Engineer: The target is a bacterial mRNA interferase: MKLQRGWFYLADLNPRQGTEPGKTRPVLVVQTDLLNQVGHPSSLIIPVTTNIVDEAKPLRVRIKAGSEGFSVDSDLMIDQMRAIDNRRLHKHNSDELLKRIARVESGLLREVEDCLKKVLDLK

The starting antibody Fv, numbered sequentially along each chain, is: VH: QVQLQESGPGLVKPSQTLSLTCSFSGFSLSTNEEVLGWIRQPSGKGLEWLAHITSQDNKTYNPSLKSRLTISKDTSKNQVSLKITSVTAADTAVYFCAHIHPFSGSAAYWGQGTLVTVSS VL: DIQMTQSTSSLSASVGDRVTITCRASQSIGSNLNWYQQKPGKAVKLLIYYADLLQSGVPSRFSGSGSGTDYTLTISSLQQEDFATYFCQQGYSAYLTFGQGTKLEIK

The two are predicted to dock like this:
Amino acid sequence: MKLQRGWFYLADLNPRQGTEPGKTRPVLVVQTDLLNQVGHPSSLIIPVTTNIVDEAKPLRVRIKAGSEGFSVDSDLMIDQMRAIDNRRLHKHNSDELLKRIARVESGLLREVEDCLKKVLDLK
Amino acid sequence: QVQLQESGPGLVKPSQTLSLTCSFSGFSLSTNEEVLGWIRQPSGKGLEWLAHITSQDNKTYNPSLKSRLTISKDTSKNQVSLKITSVTAADTAVYFCAHIHPFSGSAAYWGQGTLVTVSS
Amino acid sequence: DIQMTQSTSSLSASVGDRVTITCRASQSIGSNLNWYQQKPGKAVKLLIYYADLLQSGVPSRFSGSGSGTDYTLTISSLQQEDFATYFCQQGYSAYLTFGQGTKLEIK
């Protein structure tokens, strides 16, 4: 039942407020595995949306249809990074382990990290 | 409650254009992350995905049929349409519309289907 | 294109049996595999999505497993109403594809 940085998980983001994405959707975990390995009860995540916006870096990182296991063109919403309680994460029906959807490829993860530095004004 | 209903011509002559309409309720294609698609099944055979369209008008077509397919939406009427040009007997099938989950690609809700026969 | 293969086209079993239906993808699809039930005269019904997540309203006797290329649908105790054809479908690619189907016949 251990979260891993760089994996997509299924999360319930309801209720939606304002510009926030709601619904149950994939999220990319960007929290350090130092916290994940000790069972920290919350996670830093970036949600995925199919309401794509072209030329929106660093606010959006494109996941092309047919890559990363997404059948429809999608964006990672960098400016919607947030903490969620781990109870929002879906588990396998047959056990208590968290449902992992897909592992992000290292090139895309680096792109996400670069965009996070810009959005958070880090050097 | 999601509901979908297909309508079509029943009988189409070869070389004509087949036009199908899906009327739906329980969701909207105007502002949400919704996906609607078309799937067909020839008698006694398997399922073949044809096309889908998103709330943002992003369209994806089965590559083996792409040159003959056009999908469109009318958000004010809660309808999605599919056109298939230059039909042949191979296009005889039951045609389904389905509500497709944008991330898993699963078709969570299906219409009952409409039979289209291509015959002279 | 990602080809989905259900090697068994027809399977016979008795009420109460444990039934397993298999599906193989021509390449890894992560866990983006969905299962459907089709009965004559009825709308197609989604059973399982993301390989092992049970769709709302589906009986718990249905379960899914697998990852990569090999997937299974299991009915733990077959009921009379489970006579149907079962299809797998991948949602990994931009171009969705289905297996050929496995017809489950009740002895």

Analyst: All structures and changes in binding here come from computation, not measurement.

Engineer: What does VH N58R do?

Analyst: VH N58, in CDR-H2, only grazes target D73. The mutation is predicted to improve binding, and this variant becomes the parent. Arginine forms a salt bridge with D73 and rests against target I52, so its length and positive charge probably let it engage an acid that asparagine hardly reaches.

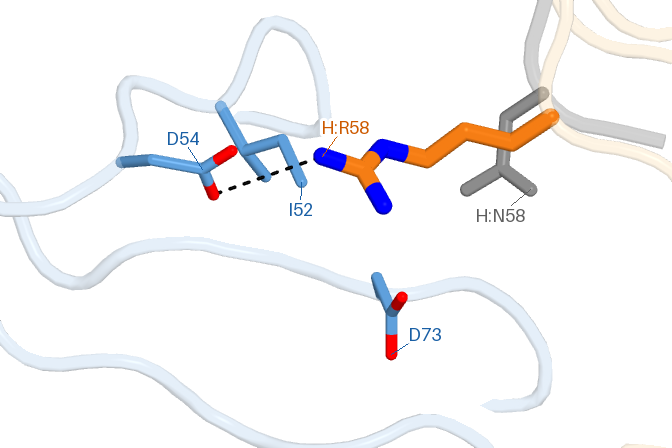
VH N58R, with the old side chain in gray, the new one in orange, and target I52, D54 and D73 in blue. Throughout, dashed lines are the polar contacts of just the one model drawn; the text follows the consensus of the predictions, so the two can differ.

Engineer: What about VH R58Y + VH F103Y + VL Y92F?

Analyst: VH R58 holds target I52 and D73. VH F103, in CDR-H3, nestles among target R25, P26, V48, T49, T50 and F70, while VL Y92, in CDR-L3, touches target G69. The variant is inferior by the score, so the parent stays. VH Y103 adds hydrogen bonds to R25 and the V48 and T50 backbone, and VL F92 still meets G69. VH Y58 keeps I52 but gives up the salt bridge, a plausible cost that this combination cannot isolate.

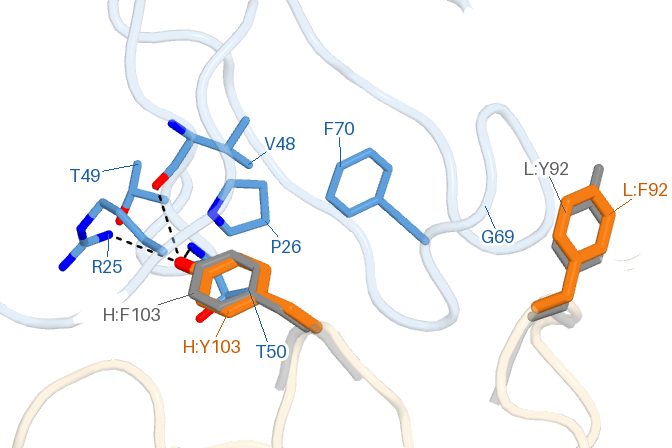
VH F103Y and VL Y92F with target R25, V48, T50 and G69.

Engineer: And VL S93T?

Analyst: This CDR-L3 serine brushes target G66 and S71. Replacing it is predicted to be harmful. Threonine makes the same faint contacts, so they do not explain the loss.

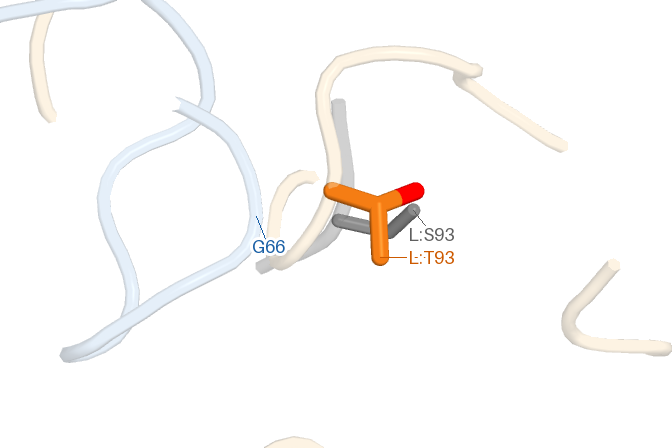
VL S93T beside target G66.

Engineer: How does VH F103T fare?

Analyst: The phenylalanine lies against target R25, P26, V48 to T50 and F70. The modelled interaction gets much weaker. Threonine reaches only P26 and F70, and VH E33 loses its hydrogen bond to the target T50 backbone. This patch seems to need a large side chain to cover it.

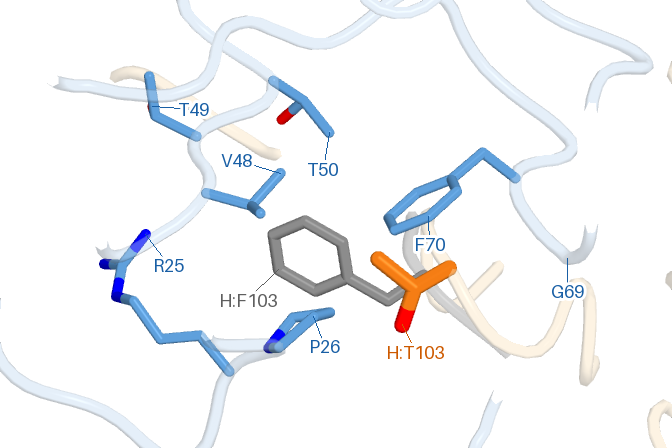
VH F103T with target R25, P26, V48, T49, T50 and F70.

Engineer: What happens with VH Q56Y + VH F103Y + VL A94Q?

Analyst: VH Q56, in CDR-H2, contacts target N51 and I52 and hydrogen-bonds to the I52 backbone. VH F103 occupies its patch, and VL A94, in CDR-L3, touches target A65. The combination is predicted to destabilize the complex. VH Y56 adds contact with target T50 but trades the backbone bond for one to N51, VH Y103 again makes its extra hydrogen bonds, and VL Q94 extends to target G66. Both variants containing VH F103Y lose, perhaps because burying a hydroxyl costs more than its bonds return, but neither tests it alone.

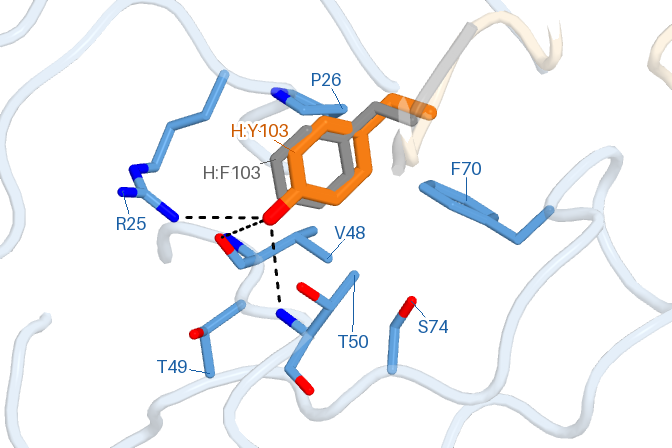
VH F103Y with target R25, P26, V48, T50 and F70.

Engineer: And VL A51G + VL L53W + VL Y92R?

Analyst: In CDR-L2, VL A51 skims target K99, and VL L53 lightly meets target L10, K91, N93 and K99. VL Y92 sits on target G69. This variant is far inferior by the score. Tryptophan contacts target L10, H90, N93 and K99 and bonds to the K91 backbone, arginine keeps G69, and glycine has no steady partner. However, VL Y50 loses target I101. Added bulk or flexibility may disturb the loop, though no single mutation can be blamed.

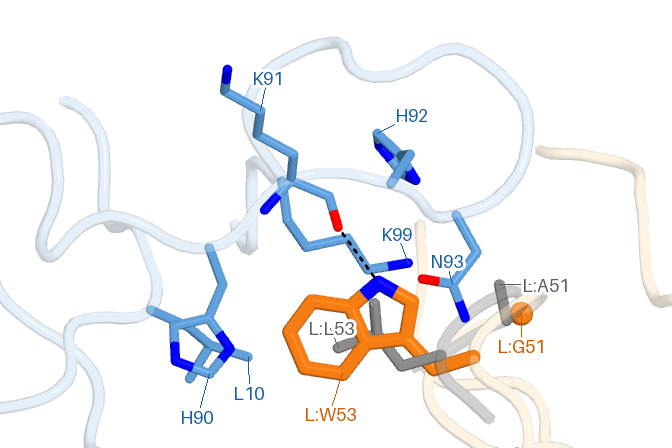
VL L53W and VL A51G with target L10, H90, K91, N93 and K99.

Engineer: What does VL S31V do?

Analyst: VL S31, in CDR-L1, sits at the fringe of target K99, R100 and I101. The mutation is predicted to be harmless but brings no gain, so the parent stays. Valine settles against K99 and I101, while VH E33 loses contact with target N51. The two effects may cancel.

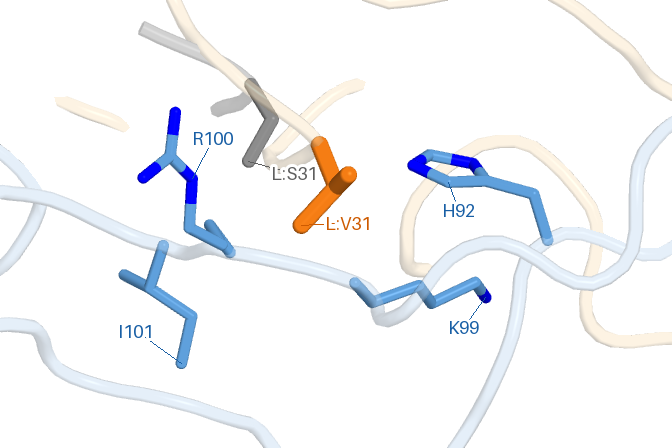
VL S31V near target H92, K99, R100 and I101.

Engineer: How about VL D52Y?

Analyst: This CDR-L2 aspartate forms a salt bridge with target K99, and touches and hydrogen-bonds to target H92. The mutation is predicted to impair binding severely. Tyrosine leans on both residues but makes neither polar interaction. Elsewhere, VL Y92 gains target E68, while VL N32 loses its bond to target G69. Aromatic packing appears a poor substitute for negative charge beside this lysine.

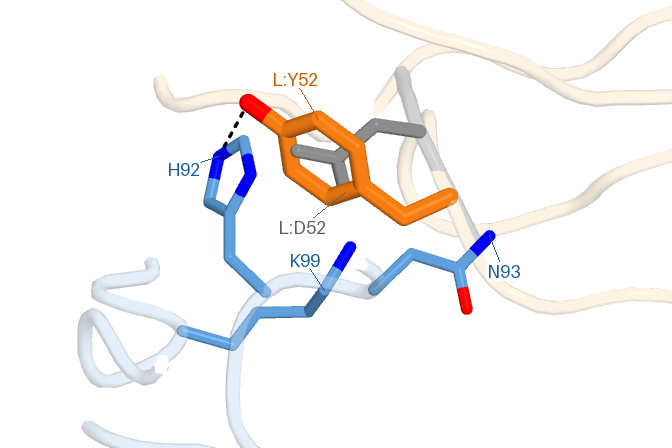
VL D52Y with target H92, N93 and K99.

Engineer: And VL S31F?

Analyst: The parent still has serine, in marginal contact with target K99 to I101. Here the modelled interaction gets weaker. The ring lies against target H92 and K99, and VL D52 picks up target N93, but losses include the VH F103 contact with target F70 and the VL N32 bond to target G69. Since valine is tolerated, phenylalanine may simply be too bulky.

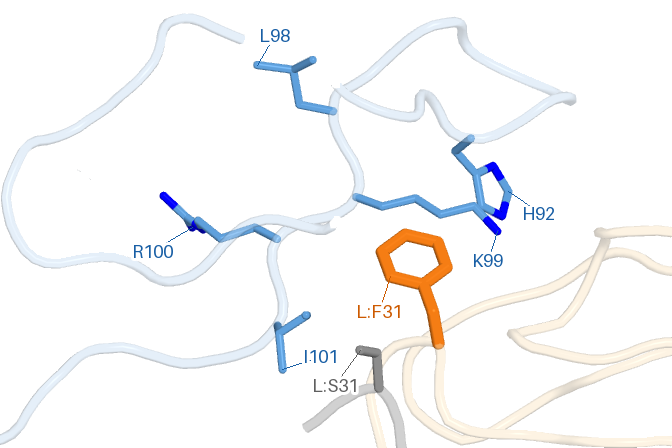
VL S31F with target H92, K99, R100 and I101.

Engineer: What comes of VH N32H + VH E33N + VL A94T?

Analyst: In CDR-H1, VH N32 scarcely reaches target N51. VH E33 forms a salt bridge with target R25, hydrogen-bonds to target T49 and the T50 backbone, and touches N51. VL A94 meets target A65. Together the mutations are predicted to destabilize the complex greatly. Histidine has no steady contact, and VH N33 engages only T50. A new bond from VL T94 to the target S71 backbone and fresh contacts with target P21 do not compensate. The lost salt bridge is a likely contributor, though it is not isolated.

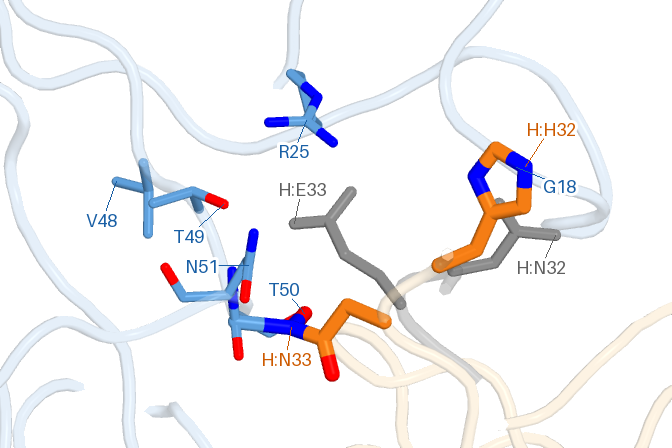
VH E33N and VH N32H with target R25, T49, T50 and N51.

Engineer: What about VL N32Q?

Analyst: This CDR-L1 asparagine hydrogen-bonds to the backbone of target G69. Lengthening it is predicted to be harmful. Glutamine keeps the bond and adds packing against G69, so the contacts offer no clear reason. The longer chain may cost more to hold in place.

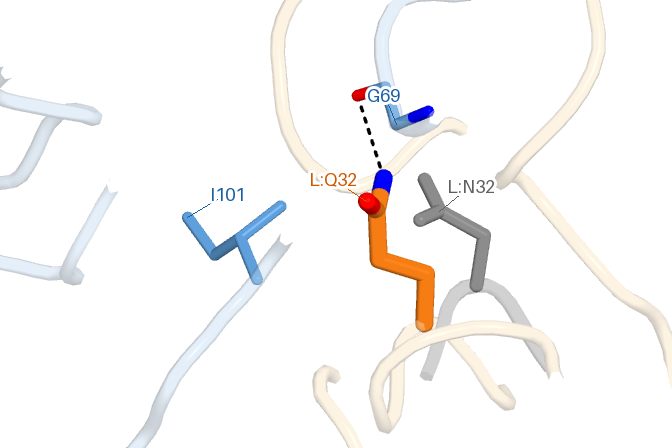
VL N32Q near target G69 and I101.

Engineer: How does VL D52R fare?

Analyst: The aspartate pairs with target K99 and bonds to target H92. By the score, the variant is far inferior. Its predicted placement is too uncertain for contacts to be described. Repulsion from K99 is plausible, and together with the tyrosine result, this suggests the acid matters.

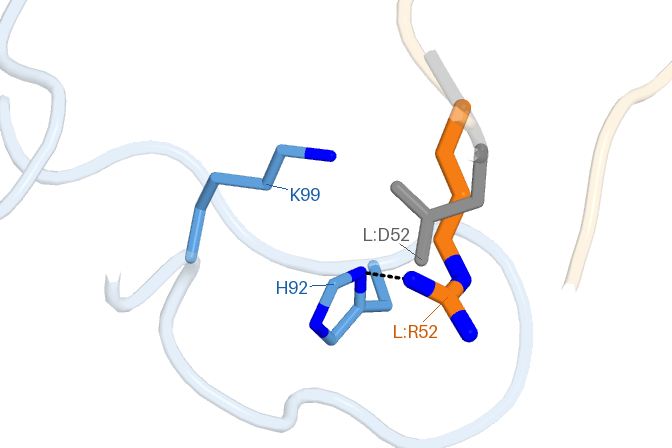
VL D52R with target H92 and K99.

Engineer: And VL G91S?

Analyst: VL G91, in CDR-L3, makes only glancing contact with target G69 and S71. The mutation is predicted to be helpful and joins VH N58R in the parent. Serine's own contacts remain just as slight, but VL S31 now rests on target I101. Replacing glycine may steady the loop, though the local contacts do not establish a cause.

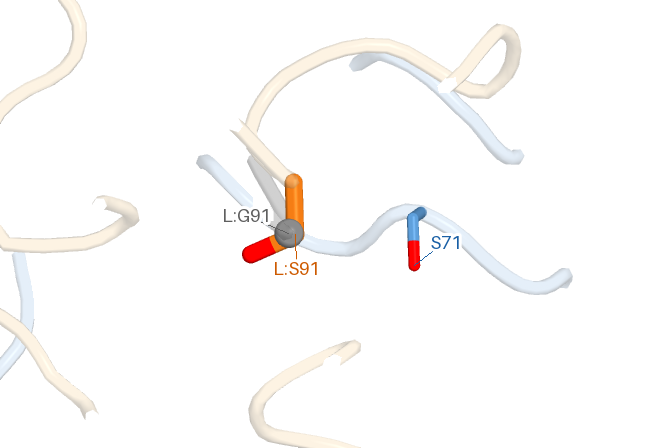
VL G91S beside target S71.

Engineer: What happens with VH H101D + VH G105M + VL S31V?

Analyst: In CDR-H3, VH H101 has no steady target contact, and VH G105 grazes target S71. In this parent, VL S31 touches target I101 and hydrogen-bonds to target K99 and the R100 and I101 backbone. The modelled interaction gets stronger, and all three mutations enter the parent.

Aspartate and methionine add no direct contacts, and valine keeps only the I101 packing. Elsewhere, VH E34 gains a salt bridge with target K23, the VL S91 backbone bonds to S71, and VH R58 no longer lies near the like-charged target R62, although VH E33 loses its bond to target T50. The benefit may therefore be indirect, and it cannot be assigned to one mutation.

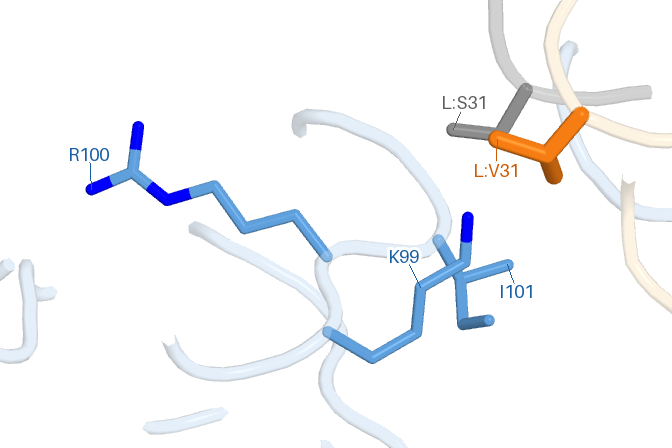
VL S31V with target K99, R100 and I101.

Engineer: What does VH N32D do?

Analyst: The asparagine lies just within reach of target R16, K23 and N51. Predicted binding is essentially unchanged, so the parent is kept. Aspartate remains equally peripheral, probably too loosely placed to form a salt bridge with either basic residue.

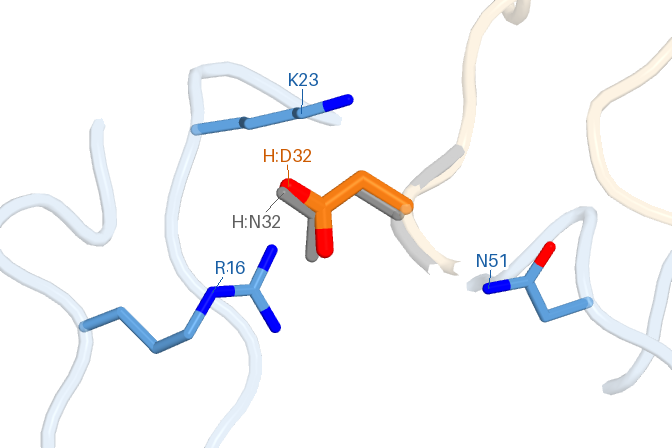
VH N32D near target R16, K23 and N51.

Engineer: And VH E33G?

Analyst: The glutamate pairs with target R25, bonds to target T49 and touches target T50 and N51. Removing it is predicted to impair binding. Glycine offers only a backbone hydrogen bond to T50, and the binder shifts. CDR-H2 gains some contacts, but VH E34 loses target K23 and VL V31 loses target I101. The glutamate seems to help position the whole Fv.

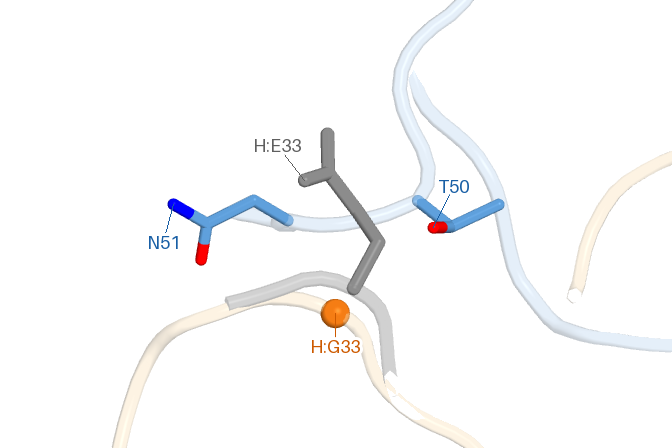
VH E33G with target T50 and N51, the old binder overlaid on the new pose.

Engineer: Which design is best overall?

Analyst: It carries VH N58R + VH H101D + VH G105M + VL S31V + VL G91S and is far superior to the start by the score, with a confidently predicted interface. Its sequence is: VH: QVQLQESGPGLVKPSQTLSLTCSFSGFSLSTNEEVLGWIRQPSGKGLEWLAHITSQDRKTYNPSLKSRLTISKDTSKNQVSLKITSVTAADTAVYFCAHIDPFSMSAAYWGQGTLVTVSS VL: DIQMTQSTSSLSASVGDRVTITCRASQSIGVNLNWYQQKPGKAVKLLIYYADLLQSGVPSRFSGSGSGTDYTLTISSLQQEDFATYFCQQSYSAYLTFGQGTKLEIK

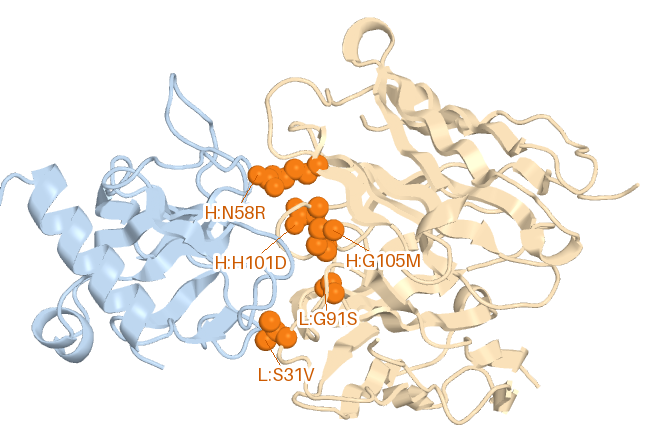
The final complex, with the target in pale blue, the binder in pale orange and the mutated side chains as orange spheres.

Engineer: What does this target want from a binder?

Analyst: The predictions favor acids facing its basic residues: VH E33 at target R25, VL D52 at target K99 and, judging from contacts alone, VH E34 at target K23. They favor phenylalanine at VH 103, covering target R25, P26 and V48 to T50. Arginine suits VH 58 beside target I52, although its salt bridge to target D73 is absent from the final model.

In VL, Y50 supplies aromatic packing against target L10 and I101, asparagine is preferred to glutamine at 32, serine suits 91 and 93, and 31 accepts valine but fares worse with phenylalanine. The predictions argue against removing the acids at VH 33 and VL 52, shrinking VH 103, or adding bulk merely to gain contacts, which can come at the expense of contacts elsewhere.